Client: The target is an aspartyl protease from a Euryarchaeota archaeon: MGLFKVRVRVFNLAQEQHGKEVELVVDTGATYPVIPRTLADELGIRPMEERTFTLADGSRLSRQMGWAGLSYDGRKMPSLVVLGEMEDIPLLGALALEGLGFEVDPVTKTLRPATQFLL

The starting design is a 63-residue minibinder: VKERAEEFLRELEAFLEKHPDNPEARFLLEVLGNHFFRNLERITPADLDHYFEVLAFMERMFQ

A model of the two together, with the target as the first chain:
Amino acid sequence: MGLFKVRVRVFNLAQEQHGKEVELVVDTGATYPVIPRTLADELGIRPMEERTFTLADGSRLSRQMGWAGLSYDGRKMPSLVVLGEMEDIPLLGALALEGLGFEVDPVTKTLRPATQFLL
Amino acid sequence: VKERAEEFLRELEAFLEKHPDNPEARFLLEVLGNHFFRNLERITPADLDHYFEVLAFMERMFQ
Repeated sequence: MGLFKVRVRVFNLAQEQHGKEVELVVDTGATYPVIPRTLADELGIRPMEERTFTLADGSRLSRQMGWAGLSYDGRKMPSLVVLGEMEDIPLLGALALEGLGFEVDPVTKTLRPATQFLL
Repeated sequence: VKERAEEFLRELEAFLEKHPDNPEARFLLEVLGNHFFRNLERITPADLDHYFEVLAFMERMFQ
């Protein structure tokens, strides 16, 4: 359950300096980040796949997907993202949390670096 | 298009061989590779340009 927001820099993978911060709702129930389609267009993040999702009520919706860069707290990754429509809530999803190396602290409603043992 | 797609696959394999025990690299490669294979039947030259851009970014991350 993601009831808090974080500021994430979304950027163009070919031109890393071409990016913008956006507030994303942390939602571990979402597989992919969702970024506003208008932001993606501004940054030159091109749609590459139309994907159909089945919602909880059994209805279906389709959204475009593309590849963007994500940066947060000094960490960055390339990420497959949903290009969200105006009615969509911008989200930071589970794959981005894993790729950036963060865990949700549900008590403090913050992101913390994932703990690893020394190899 | 087909020859470039085969080149992309060779570059994915080369990336994995370069970072054989890196779980972060493996994770990102799997996401990229899965998406590539999902779209292979309808892949365009512009799609391939983007896939190579993603891979180039990953190579810079792990250099």

Where do they meet?

Consultant: The binder's second and third helices cover a largely hydrophobic target surface, including Met48, Trp67, Met77, Pro78 and Leu95, bordered by charged Arg46, Glu49 and Arg51. Every structure and outcome here is computed, with nothing measured experimentally.

Client: What do the binder replacements E24F and E53H do?

Consultant: Together they are predicted to be severely damaging. Phe24 reaches target Met77, Gly99 and Leu119, and His53 meets target Ala14, but binder Phe27 loses target Glu98 and Gly99. Neither replacement can be blamed individually.

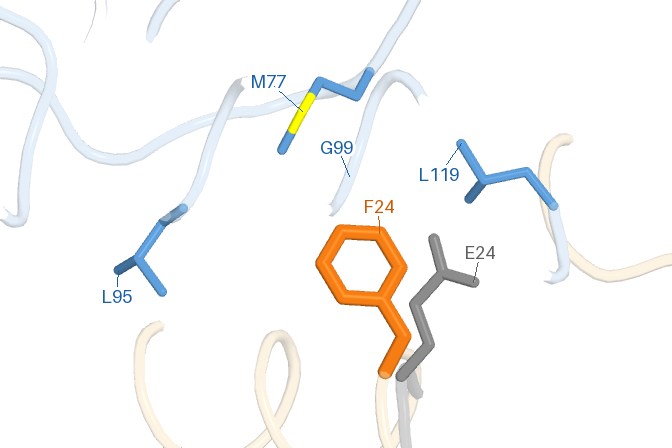
E24F near target Met77, Gly99 and Leu119, with the old side chain gray, the new orange and target residues blue. The close-ups each come from a single predicted structure, whose polar contacts are dashed; a bond that most other predictions lack is treated as absent in the text.

Client: And L28N?

Consultant: It is predicted to boost binding and becomes the working design. Asn28 touches target Pro78, as leucine does, while binder Glu24 gains target Phe117. A smaller, polar residue may let the helix settle differently.

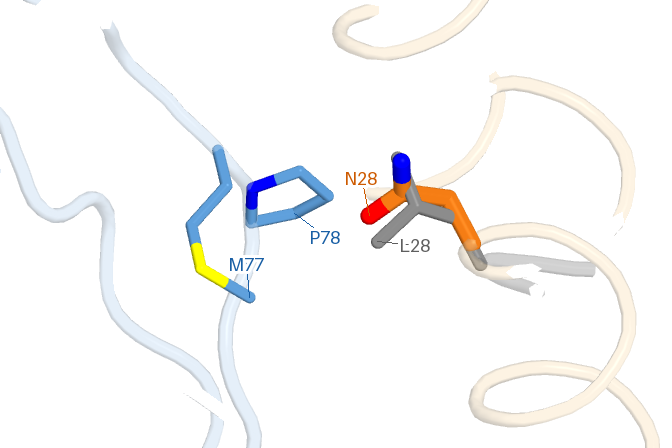
L28N beside target Met77 and Pro78.

Client: How about P23A with E53A?

Consultant: That candidate is predicted to diminish binding sharply. Ala23 grazes target Leu118, where proline has no stable contact. Shortening residue 53 loosens its contact with target Ala14, and binder Arg60 loses its hydrogen bond to target Leu13's backbone.

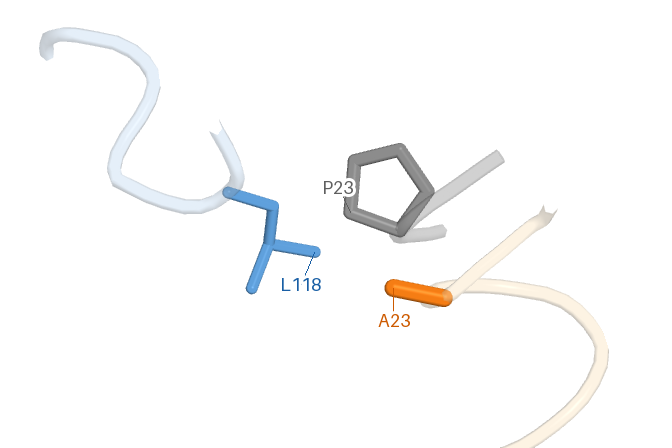
P23A near target Leu118.

Client: What about E24R?

Consultant: It is predicted to be damaging. Arginine trades target Phe117 for Leu100 and hydrogen bonds to the backbone of Lys76 and Gly99. However, binder Asn28 loses target Pro78 and binder Val31 loses target Trp67, which may outweigh those bonds.

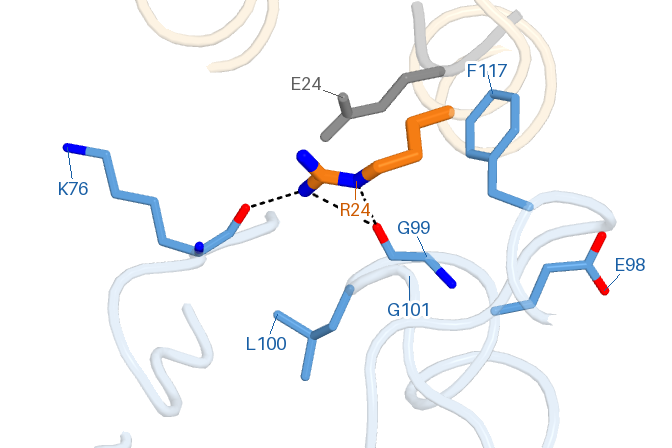
E24R among target Lys76, Gly99, Leu100 and Phe117.

Client: And E24R together with V31R?

Consultant: The pair is predicted to be advantageous and becomes the working design. Residue 31 moves from target Trp67 to Leu95, plausibly using arginine's long hydrocarbon stem. Arg24 leaves target Phe117 for Gly99, despite nearby positive Arg75, and binder Asn28 hydrogen bonds to that glycine's backbone. Since E24R alone fares worse, V31R makes the difference in this pairing.

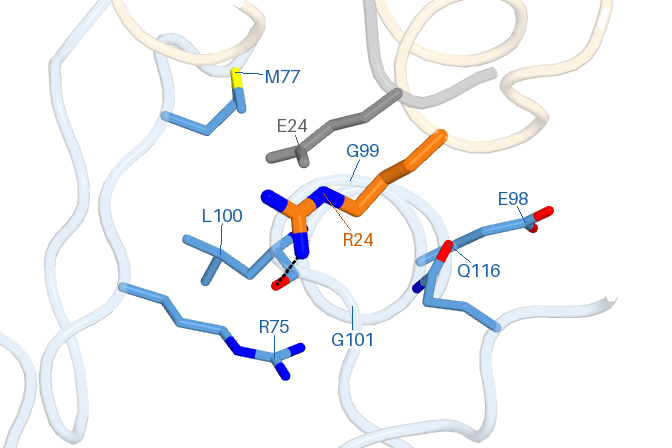
E24R near target Arg75, Met77 and Gly99.

Client: What does P23A do alone?

Consultant: It is predicted to be very damaging, leaving no reliable binding arrangement. Pro23 has no steady hold on the target, so contacts do not explain this.

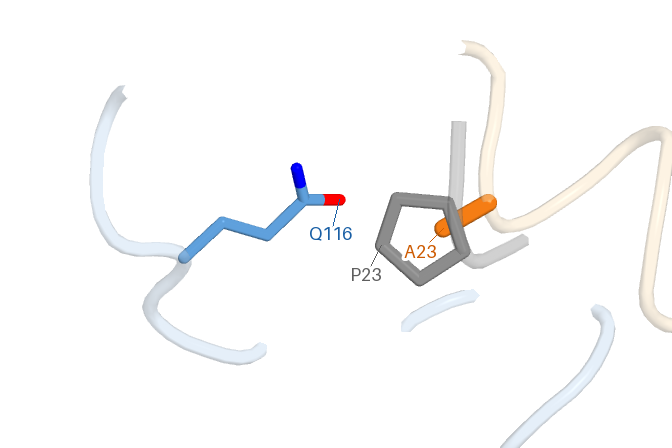
P23A near target Gln116.

Client: And E53A alone?

Consultant: This is predicted to diminish binding greatly. Glutamate lies against target Leu13 and Ala14 and hydrogen bonds to the latter's backbone; alanine only touches Ala14. This loop may favor a longer side chain.

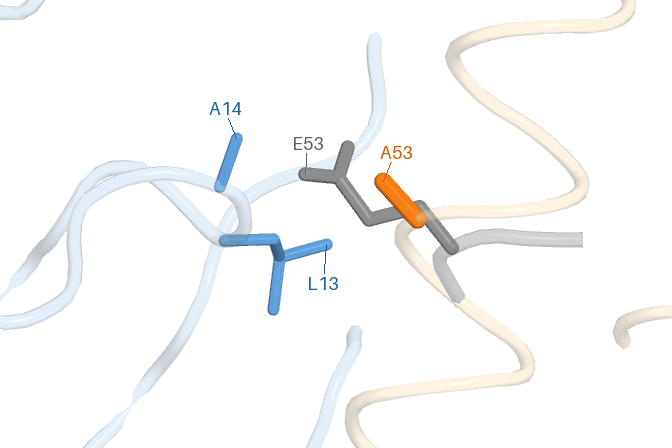
E53A beside target Leu13 and Ala14.

Client: How does F27L with M61Y fare?

Consultant: The combination is predicted to be severely damaging, with no dependable placement. In the working design, Phe27 covers target Leu95, Glu98 and Gly99, while Met61 meets target Lys76 and Met77. Leucine may cover too little, but the effects are not separated.

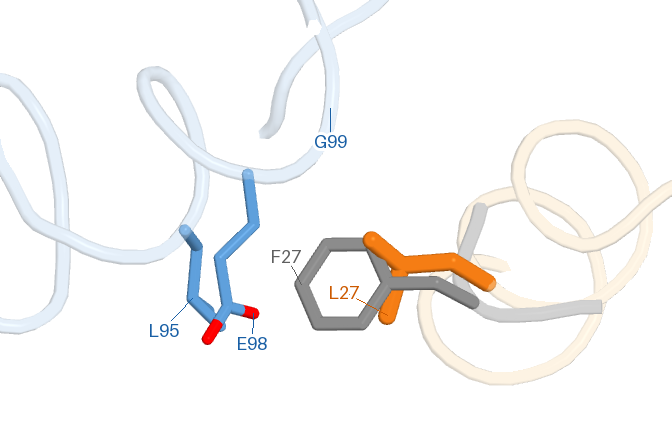
F27L beside target Leu95, Glu98 and Gly99.

Client: What happens with M58L?

Consultant: It is predicted to diminish binding. Methionine spans target Trp67 and Pro78, whereas leucine keeps only Pro78. A flexible, unbranched chain may fit better here.

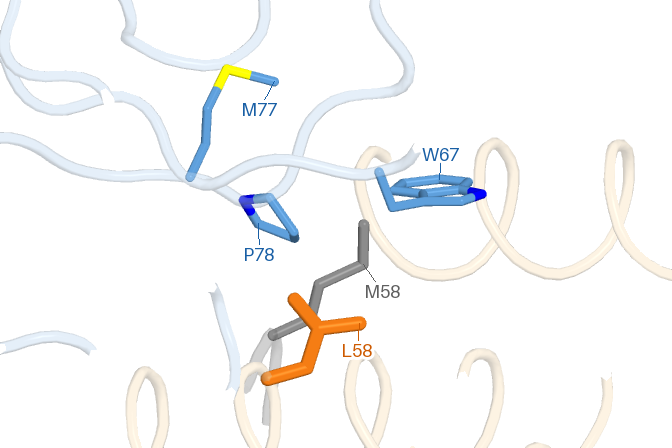
M58L near target Trp67, Met77 and Pro78.

Client: And R38E with V54A?

Consultant: They are predicted to be heavily damaging. Reversing residue 38's charge swaps a salt bridge with target Glu49 for one with Arg51, and puts like charges together at Glu49. Ala54 gives up valine's contacts with target Trp67 and Pro78 and only brushes Leu13. Either change could be responsible.

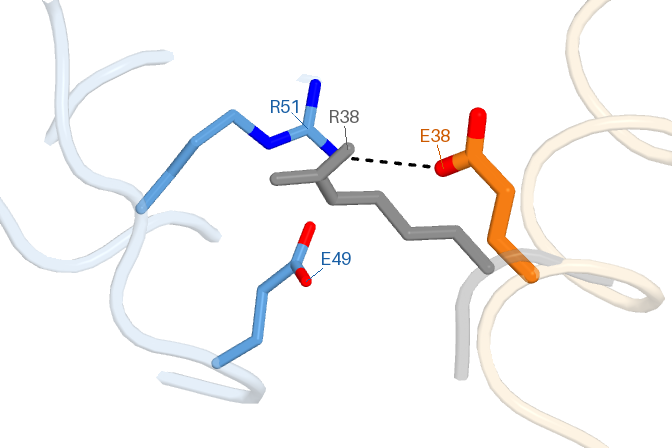
R38E near target Glu49 and Arg51.

Client: What about H50T?

Consultant: This replacement is predicted to boost binding and joins the working design. Histidine rests against target Arg46 and Met48; threonine keeps Met48, adds Trp67 and hydrogen bonds to Arg46. The binder's Ala46 backbone also bonds to that arginine, suggesting that a compact side chain allows a closer fit. Binder Glu53's hydrogen bond and Met58's contact with target Trp67 disappear, so neither seems indispensable.

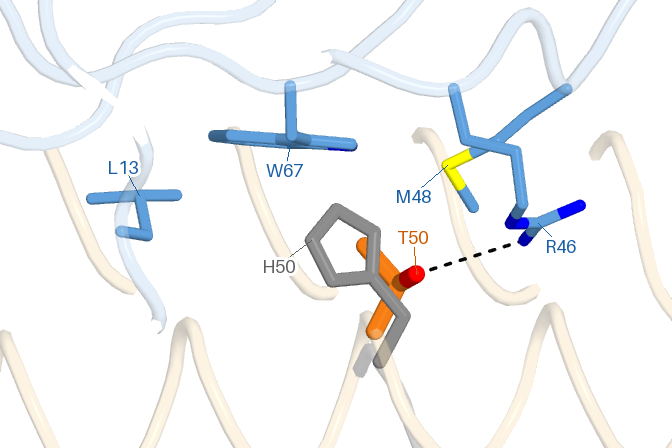
H50T among target Arg46, Met48 and Trp67.

Client: How do R24Q and F57K fare together?

Consultant: They are predicted to be very damaging, yielding no trustworthy complex. In the working design, Arg24 touches target Gly99, and Phe57 nestles among target Phe11, Leu13, Glu16, Lys76 and Pro78. Burying lysine's charge there could be costly, though this candidate does not isolate it.

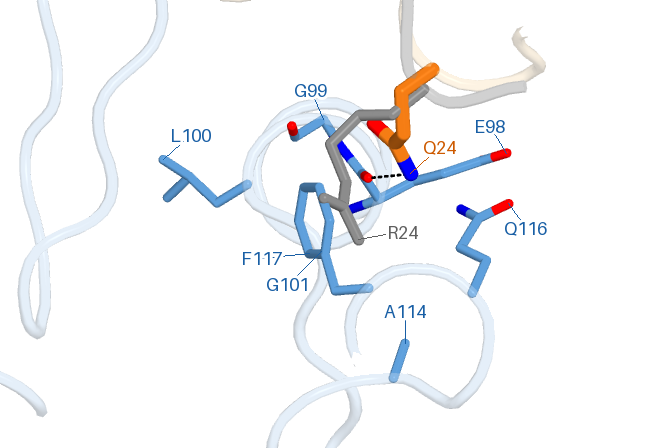
R24Q near target Glu98, Gly99 and Phe117.

Client: And P23Q?

Consultant: It is predicted to be tolerated, with no clear gain, so proline stays. Pro23 now rests on target Phe117, which glutamine merely skims. Proline's ring is evidently not essential in this background.

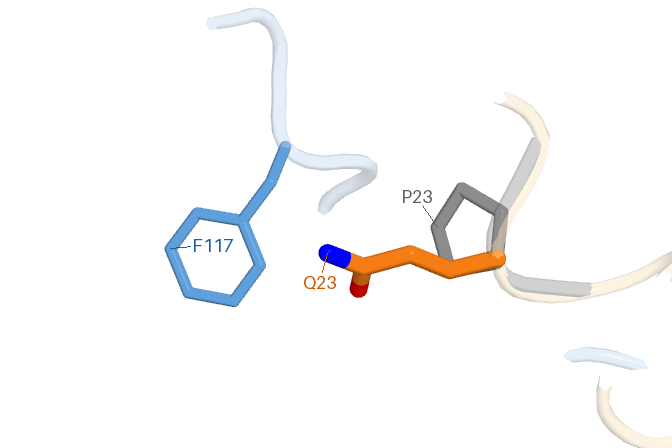
P23Q beside target Phe117.

Client: What does L32F do?

Consultant: It is predicted to be damaging. Both side chains touch target Trp67, but with phenylalanine, binder Asn28 loses target Met77 and its hydrogen bond to Gly99. The bulkier ring may displace the helix.

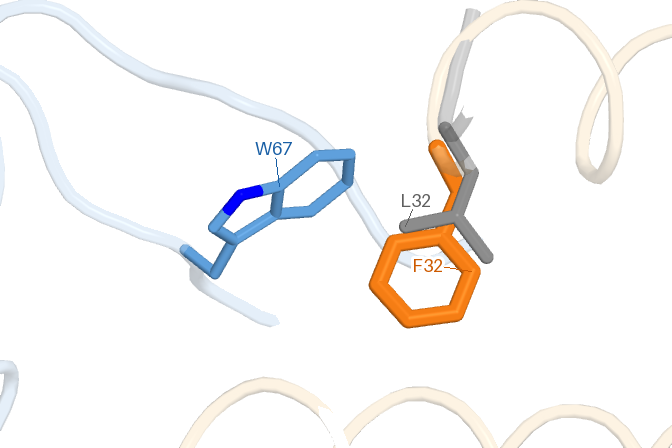
L32F beside target Trp67.

Client: How about R24A with F57L?

Consultant: This candidate is predicted to leave binding about unchanged and is not kept. Ala24 leaves target Gly99 and the repulsive Arg75, just grazing Phe117. Leu57 retains target Phe11, Lys76 and Pro78 but loses Leu13 and Glu16. A new salt bridge from binder Arg60 to target Glu16 may compensate.

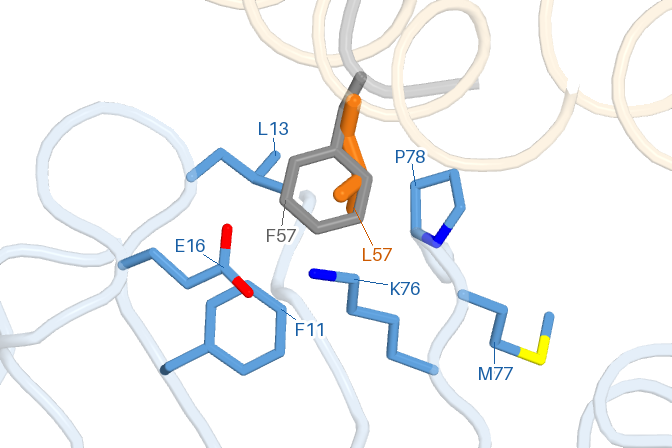
F57L among target Phe11, Leu13, Lys76 and Pro78.

Client: And N39K with M61Y?

Consultant: These are predicted to be tolerated, without improving the working design. Lys39 hydrogen bonds to the backbone of target Met48, which asparagine hardly reaches. Tyr61 exchanges target Met77 for Arg75 and bonds to Lys76's backbone, while binder Arg24 and Asn28 lose their close fit against target Gly99. Tyrosine's acceptability here casts suspicion on F27L in the earlier pair, though the backgrounds differ.

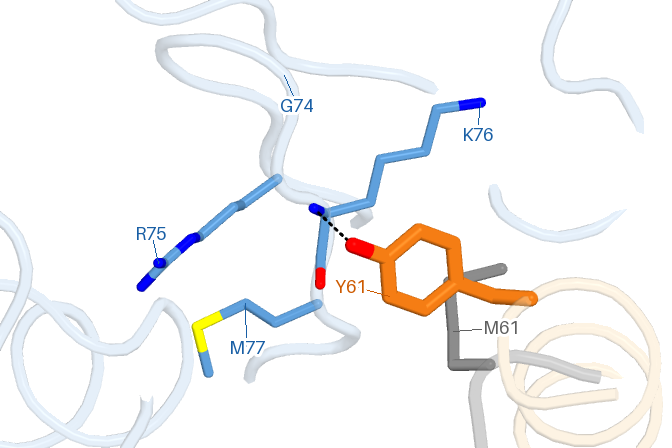
M61Y near target Arg75, Lys76 and Met77.

Client: Which design comes out best overall?

Consultant: The one carrying E24R, L28N, V31R and H50T, which has a confidently modelled interface and is predicted to bind far better than the start: VKERAEEFLRELEAFLEKHPDNPRARFNLERLGNHFFRNLERITPADLDTYFEVLAFMERMFQ

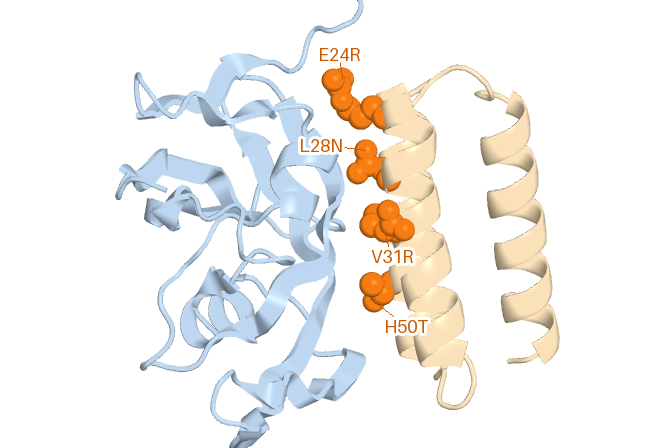
The final complex, target pale blue and binder pale orange, with side chains differing from the start as orange spheres.

Client: So what does this target want from a binder?

Consultant: The predictions favor a hydrophobic core: binder Leu32, Val54 and Met58 over target Trp67 and Pro78, a sizeable nonpolar residue at 57 near target Phe11, and probably aromatic Phe27 against target Leu95 and Gly99.

Around that core, they favor binder Asn28 at target Gly99's backbone, Arg31 against target Leu95 with Arg24 present, compact Thr50 bonding to target Arg46, and Glu53 along the target's Ala14 loop. Binder His35 and Arg38 supply polar partners for target Glu49.

They disfavor alanine at 23 or 53, phenylalanine at 32, leucine at 58, and Arg24 without Arg31. Leucine at 27, lysine at 57, glutamate at 38 and alanine at 54 are suspect, but appear only in pairs. Extra hydrogen bonds alone do not ensure better predicted binding, because neighboring contacts can be lost in exchange.